Target, an SgcJ/EcaC family oxidoreductase: MSDASTQIEKLYRELLDFWNRQDVKGMASLFAMDGSIVGFDGSLMNGKIQMESEIGQIFAHHRTASYVGIIREIRLLRKDVALLRAVAGMVQKGENGKNRCI

Starting design, an 83-residue minibinder: MKIYSVFYSIFLEDGFPYGIDTVLITDDEEEARRAFEALKRELREELERLRRSGERVRRAILTLIVFDERGRFLEHESEVVRP

The two are predicted to dock like this:
């Protein structure tokens, strides 16, 4: 039974959705207080408080891309630890409502 | 036991990420280190190929992340790759 895998996939889809909607609090809600993000540029956001602040600054001051993701692998290491590996591609916004992977 | 993730992102000339790909997640440090080193060359070739095909890519950033067995961040290392 892959109920855990379904929950992991749901979390990933929520993460993408919150980012694509620029929902800072939604994104932060998916992370533990000591959770971390290493960004696409190699930058580190360490902890939920820093994460919420930094992502809020990004959305307030910069244009951001939307992403579509393809899950490549979900692997359960322990009953309370899983790995999800995905590829994400940029979707260009605004063109008559259609999304386009590059 | 530690967990190693190797991923890269390719950036367009205007600075937006073209795409992000996690190539490998493993508990074998040597496998992760070998993949990280090999990707430096492979990504340069890929960037050159993308440019030849008309894509306006500028560079890639290659990252290795180390987590503990509970998925907690320990350290990371990034490398800029240019065509």
């Amino acid at each position: 039974m892959s109920d855990a895998s379904t929950q992991i996939e749901k979390l990933y889809r929520e993460l993408l959705d919150f980012w694509n909607r620029q929902d800072v609090k939604g994104m932060a809600s998916l992370f533990a207080m000591d959770g971390s993000i290493v960004g696409f540029d190699g930058s580190l956001m360490n902890g939920k408080i820093q994460m919420e602040s930094e992502i809020g600054q990004i959305f307030a001051h910069h244009r951001t891309a939307s992403y579509v993701g393809i899950i490549r692998e979900i692997r359960l290491l322990r009953k309370d630890v899983a790995l999800l590996r995905a590829v994400a591609g940029m979707v260009q916004k605004g063109e008559n409502g259609k999304n386009r992977c590059i | 036991m530690k967990i190693y993730s190797v991923f890269y992102s390719i950036f367009l000339e205007d600075g937006f990420p073209y795409g992000i790909d996690t190539v490998l997640i493993t508990d074998d440090e040597e496998e992760a280190r070998r993949a990280f080193e090999a990707l430096k060359r492979e990504l340069r070739e890929e960037l050159e190929r993308l440019r030849r095909s008309g894509e306006r890519v500028r560079r890639a950033i290659l990252t290795l992340i180390v987590f503990d067995e509970r998925g907690r961040f320990l350290e990371h290392e990034s490398e800029v790759v240019r065509p």

The site is mostly β-strand, taking in target Val38, Leu44 and Leu83 to Met90, along with loop residues such as Phe40 and Asp41. The binder lays its second strand alongside target Arg85 to Ala88. All structures and binding effects here come from computation, not experiment. Each mutant is built on, and compared with, the working design, the best binder so far.

## P17D+T22E+I61W+F73R

Binder Pro17, Thr22 and Ile61 touch target Phe40, Arg85 and Asp41 respectively, while binder Phe73 covers target Ser36, Val38 and Leu44. This mutant is predicted to bind far less avidly than the starting design. It cannot be placed reliably on the target. Charges at nonpolar contacts may be responsible, but no mutation is isolated.

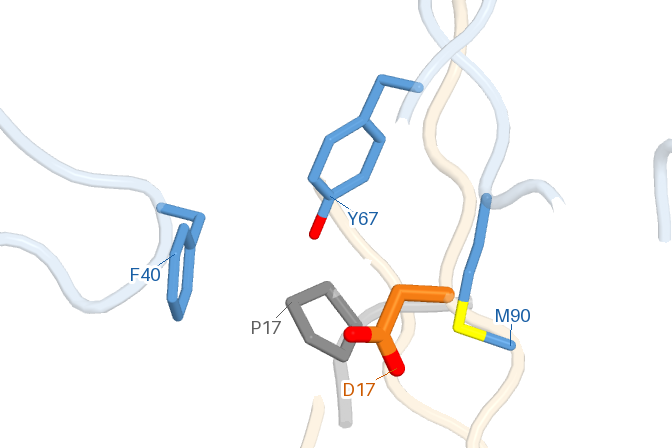
P17D laid onto the earlier pose near target Phe40, Tyr67 and Met90, with the old side chain gray, the new one orange and target residues blue. Throughout, dashed lines are the polar contacts of just the one model drawn; the discussion ignores those that don't recur across predictions.

## P17V

Binder loop residue Pro17 rests against target Phe40. P17V is predicted to make the binder far more potent, and is carried forward. Valine keeps that contact and adds a backbone hydrogen bond to target Tyr67. It probably helps by supplying the backbone NH that proline lacks while staying compact and nonpolar.

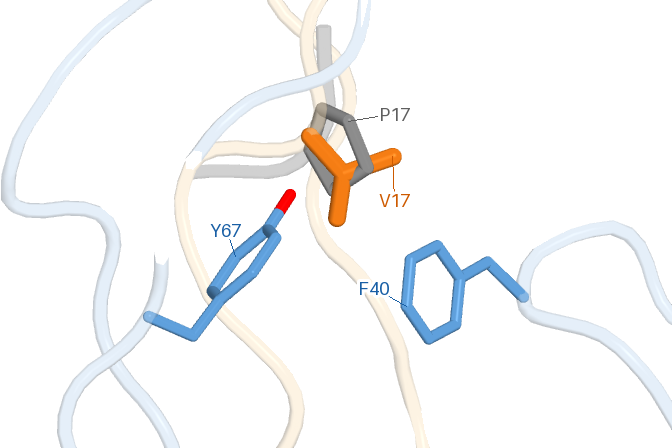
P17V with target Phe40 and Tyr67.

## F16I+D21V+I25H+F73S

Binder Phe16 touches target Arg63, Thr64, Ala65, Met90 and Lys93. Binder Asp21 meets target Val87, binder Ile25 meets target Leu83 and Arg85, and binder Phe73 covers target Ser36, Val38 and Leu44. Predicted affinity stands about level with the working design's. Binder Ile16 and Ser73 touch fewer residues, while Val21 reaches target Ile102 and His25 hydrogen-bonds to the backbone of target Leu84. Gains and losses may cancel.

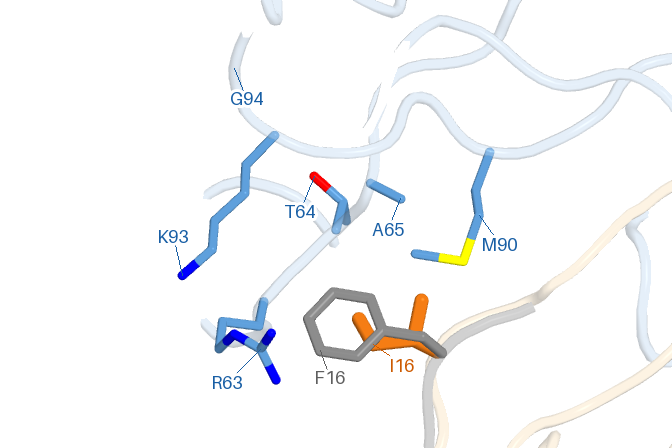
F16I with target Arg63, Thr64, Ala65, Met90 and Lys93.

## S9A+V17G+A38E+F73L

Binder Ser9 hydrogen-bonds to the backbone of target Phe40, whose ring meets binder Val17. Binder Ala38, in a helix, has no lasting target contact, and Phe73 covers target Ser36, Val38 and Leu44. The mutant shows a large predicted loss of affinity. Leu73 keeps its partners, but Ala9 loses the hydrogen bond and Gly17 leaves both target Phe40 and Tyr67, making these two the likelier causes.

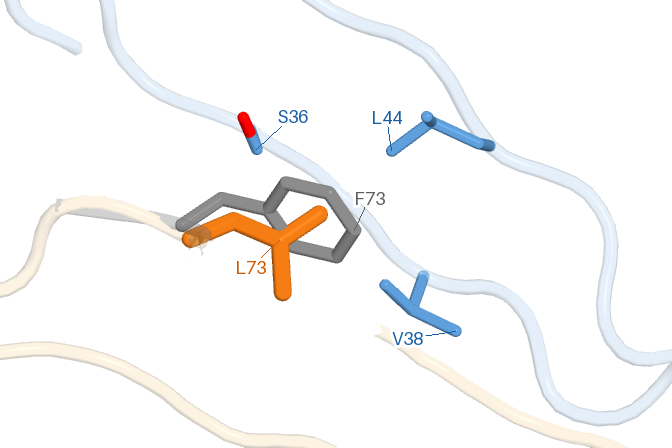
F73L with target Ser36, Val38 and Leu44.

## F16N

Binder Phe16 lies in a loop between target Met90 and the stretch from Arg63 to Ala65. The F16N mutant is predicted to bind less avidly than the working design. Asparagine only grazes this surface, which suggests that a short polar side chain covers it poorly.

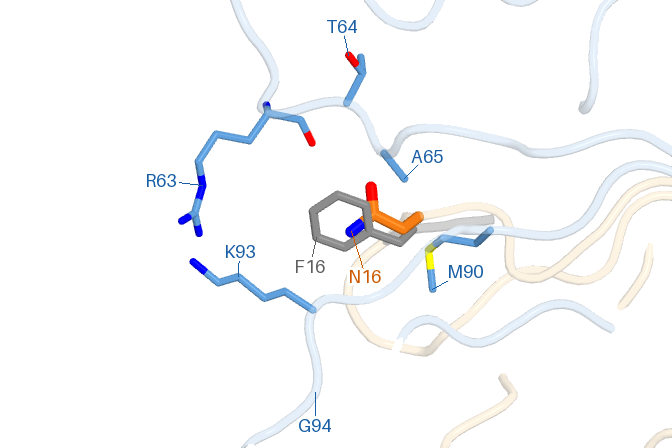
F16N with target Arg63, Thr64, Ala65 and Met90.

## F16M+G19L+I20V+I25Q

Binder Phe16 occupies that same surface. In the binder's second strand, Gly19 skims target Ala88 and Gly89, Ile20 touches target Phe40 and Tyr67, and Ile25 touches target Leu83 and Arg85. These mutations are expected to render the binder more potent, and all four are carried forward.

Binder Leu19 now rests on target Val87, and binder Leu12 reaches target Met90. Met16 retains target Arg63, Thr64 and Met90, Val20 retains Phe40, and Gln25 keeps its predecessor's partners. The added nonpolar contact is a plausible reason, though no single mutation can take the credit.

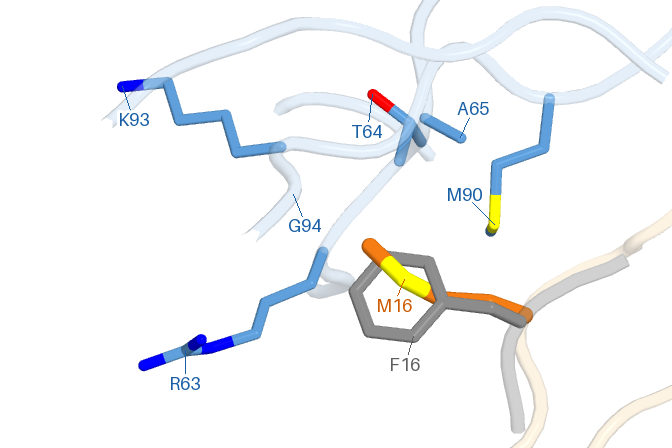
F16M with target Arg63, Thr64, Ala65 and Met90.

## F73Y

Binder loop residue Phe73 now sits on target Val38 and Leu44. Computed affinity after F73Y is about level with the working design's. Tyrosine keeps both contacts and also reaches target Ser36, so the hydroxyl seems tolerated without adding much.

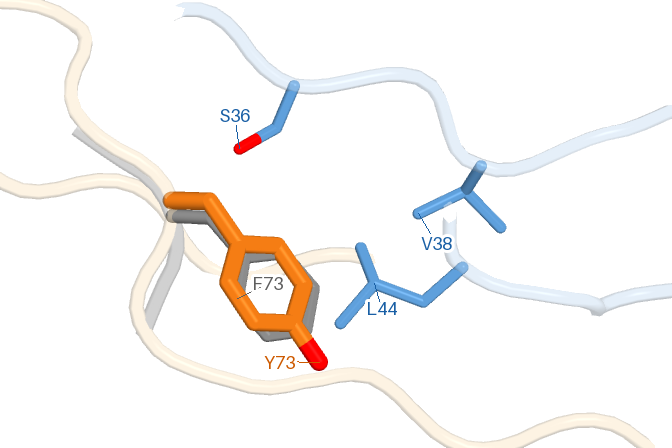
F73Y with target Ser36, Val38 and Leu44.

## I61V

Binder Ile61, in the third strand, leans on target Asp41. I61V brings no real change in predicted affinity. Valine holds the same contact, suggesting that the extra carbon is dispensable.

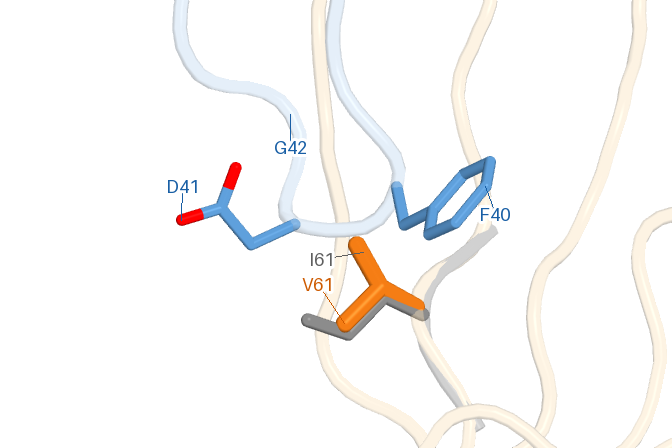
I61V with target Phe40, Asp41 and Gly42.

## Q25Y

Binder Gln25 touches target Leu83 and Arg85, and its backbone hydrogen-bonds to target Arg75. The Q25Y mutant is expected to bind about as well as the working design. Tyrosine keeps all this and adds a hydrogen bond to the backbone of target Leu84. The unchanged backbone bond may matter more than the side chain.

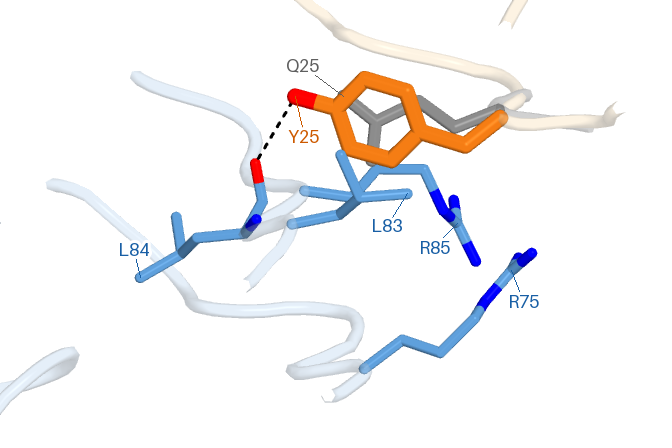
Q25Y with target Arg75, Leu83, Leu84 and Arg85.

## L12M+D21N+L24P+R72K

Binder Leu12 touches target Met90, and binder Leu24 brushes target Arg85. Binder Asp21 forms a salt bridge with target Arg72, as does binder Arg72 with target Asp34. These mutations are predicted to leave the binder far less potent. Both salt bridges go, along with the Met90 contact and the backbone bonds from binder Val17 and Tyr18. Proline could also distort the second strand, but the causes cannot be separated.

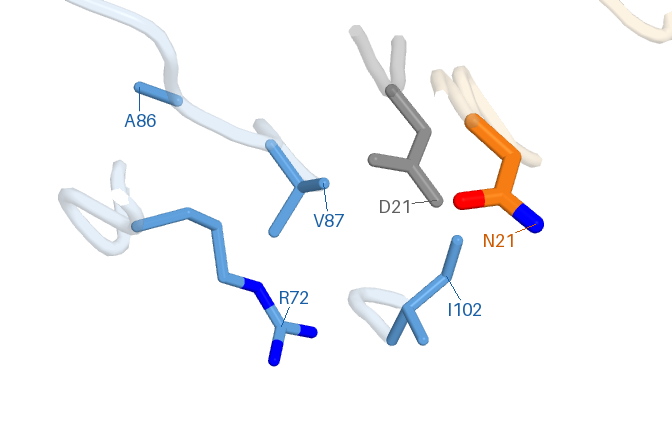
D21N with target Arg72, Ala86, Val87 and Ile102.

## V17K

Binder Val17 lies against target Phe40, its backbone bonded to target Tyr67. Predicted affinity after V17K falls far below the working design's. Lysine keeps both interactions, and although binder Leu12 leaves target Met90, the contacts hardly explain so large a drop. A long, charged side chain may be costly beside these aromatic rings.

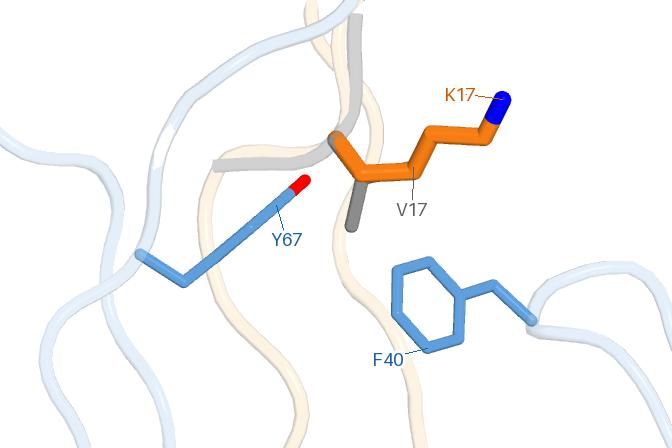
V17K with target Phe40 and Tyr67.

## M16H+F73W+H76G+S78F

Binder Met16 touches target Arg63, Thr64 and Met90, and binder Phe73 touches target Val38 and Leu44. In the fourth strand, binder His76 hydrogen-bonds to the backbone of target Gly42, which binder Ser78 skims. The mutant shows a modelled loss of affinity. His16 trades target Arg63 for Ala65, Trp73 loses Val38, Gly76 loses the hydrogen bond and Phe78 only brushes Asp41. Any of these could contribute.

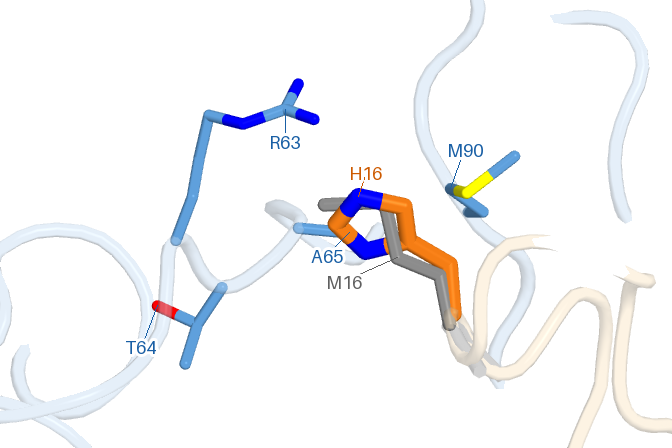
M16H with target Arg63, Thr64, Ala65 and Met90.

## L12D+V17S+L19F+S78D

Binder Leu12, Val17 and Leu19 rest on target Met90, Phe40 and Val87 respectively, and binder Ser78 lies near target Gly42. This mutant is predicted to bind far less avidly than the working design. Ser17 keeps valine's contacts and Phe19 extends to target Arg100 and Ile102, but Asp12 and Met16 both lose their hold on target Met90. Polar groups replacing nonpolar ones at binder positions 12 and 17 are a possible cause.

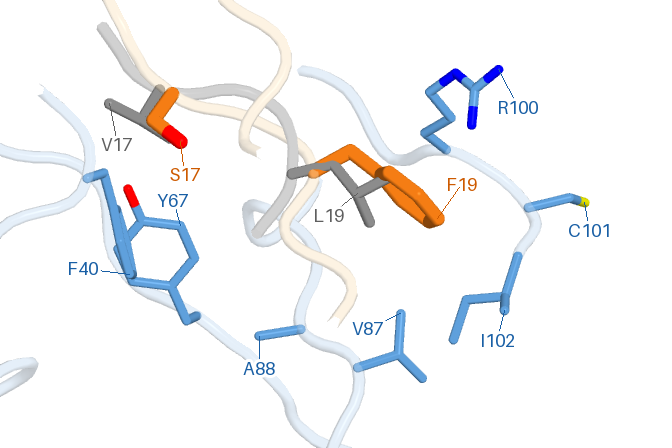
L19F and V17S with target Phe40, Tyr67, Val87, Arg100 and Ile102.

## E55I

Binder loop residue Glu55 makes no lasting contact with the target. E55I is predicted to leave the binder about equally potent. Isoleucine finds no steady partner either, which fits a position outside the interface.

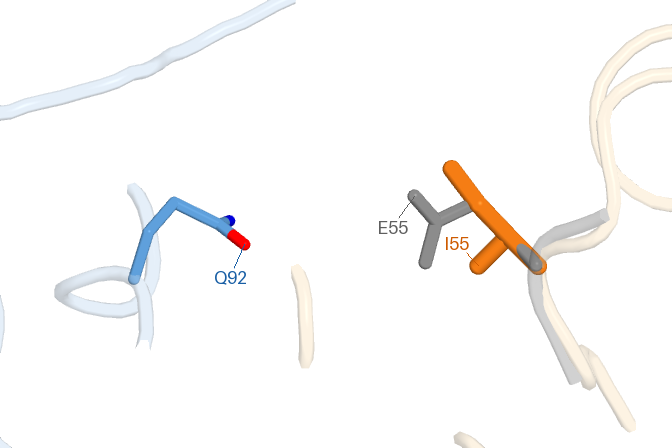
E55I with target Gln92.

## R70M

Binder loop residue Arg70 forms a salt bridge with target Asp80 but sits close to the like-charged target Arg78. Computed affinity after R70M stays about level with the working design's. Methionine lies against Arg78, and removing an attraction and a repulsion together may even out.

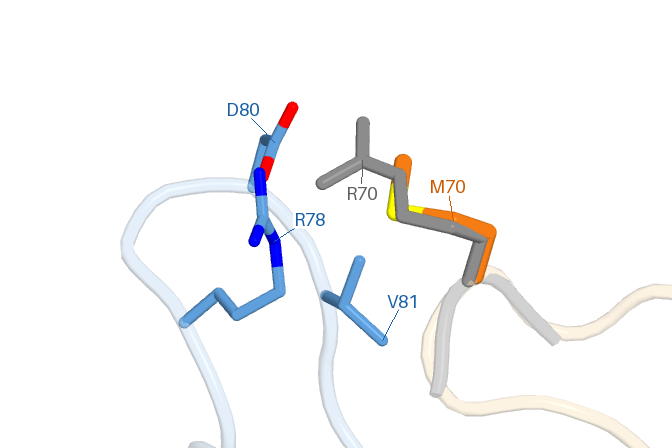
R70M with target Arg78, Asp80 and Val81.

## T63V

Binder Thr63, in the third strand, makes only glancing contact with target Val38 and Gly42. The T63V mutant shows essentially no change in predicted affinity. The similarly shaped valine is just as peripheral, so the hydroxyl probably contributes little.

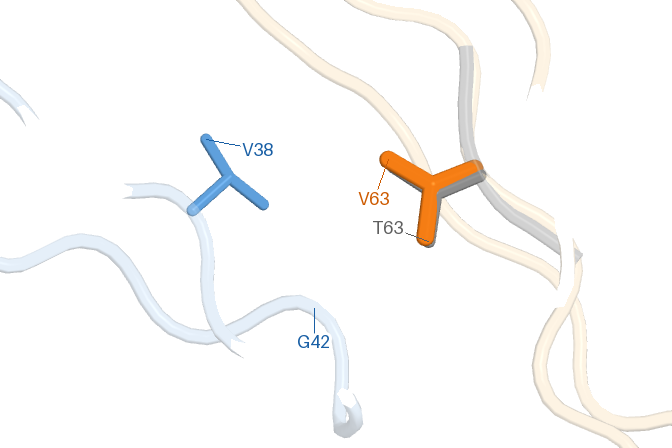
T63V with target Val38 and Gly42.

## V23I

Binder Val23, in the second strand, hydrogen-bonds through its backbone to target Arg85. The V23I mutant is expected to bind about as well as the working design. The bond persists, and the added carbon finds no target contact.

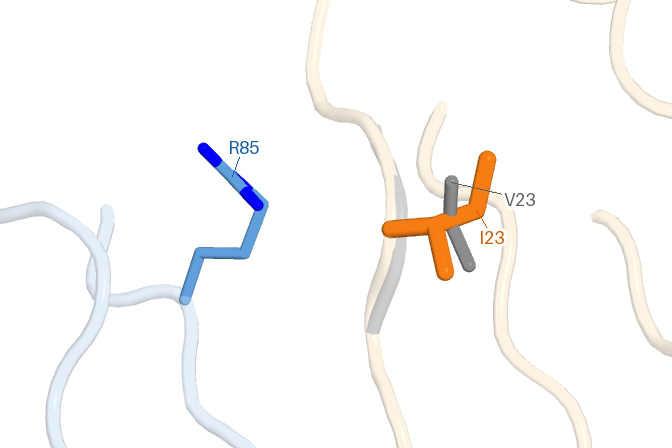
V23I with target Arg85.

## What the target favors

The best design overall carries F16M+P17V+G19L+I20V+I25Q and is predicted, with a confidently modelled interface, to bind far better than the start: MKIYSVFYSIFLEDGMVYLVDTVLQTDDEEEARRAFEALKRELREELERLRRSGERVRRAILTLIVFDERGRFLEHESEVVRP

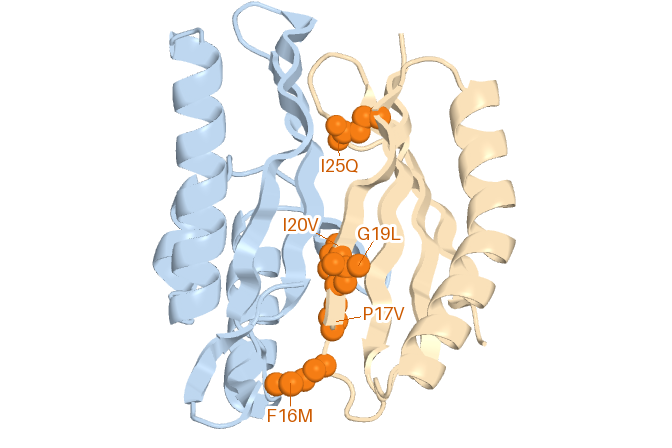
The final complex, with the target pale blue, the binder pale orange and side chains that differ from the start as orange spheres.

The predictions favor a binder strand paired with the target's, through backbone bonds from binder Tyr18, Val20 and Thr22 to target Met90, Ala88 and Ala86. The clearest side-chain preference is at binder position 17, where compact, nonpolar valine meets target Phe40 and leaves the backbone free to bond with Tyr67. Position 16 appears to need a sizeable hydrophobic residue against target Met90.

Less certain, because they are changed only in combination, are binder Leu12 on target Met90, Leu19 on target Val87, the hydrogen bonds from binder Ser9 and His76, and the salt bridges from binder Asp21 and Arg72. Binder position 73 accepts phenylalanine or tyrosine over target Val38 and Leu44, and positions 23, 25, 55, 61, 63 and 70 tolerate the single swaps tried.

The predictions argue against lysine or proline at binder position 17 and asparagine at 16. More tentatively, they disfavor glycine or other polar residues at 17, a charge at 12, and proline within the pairing strand.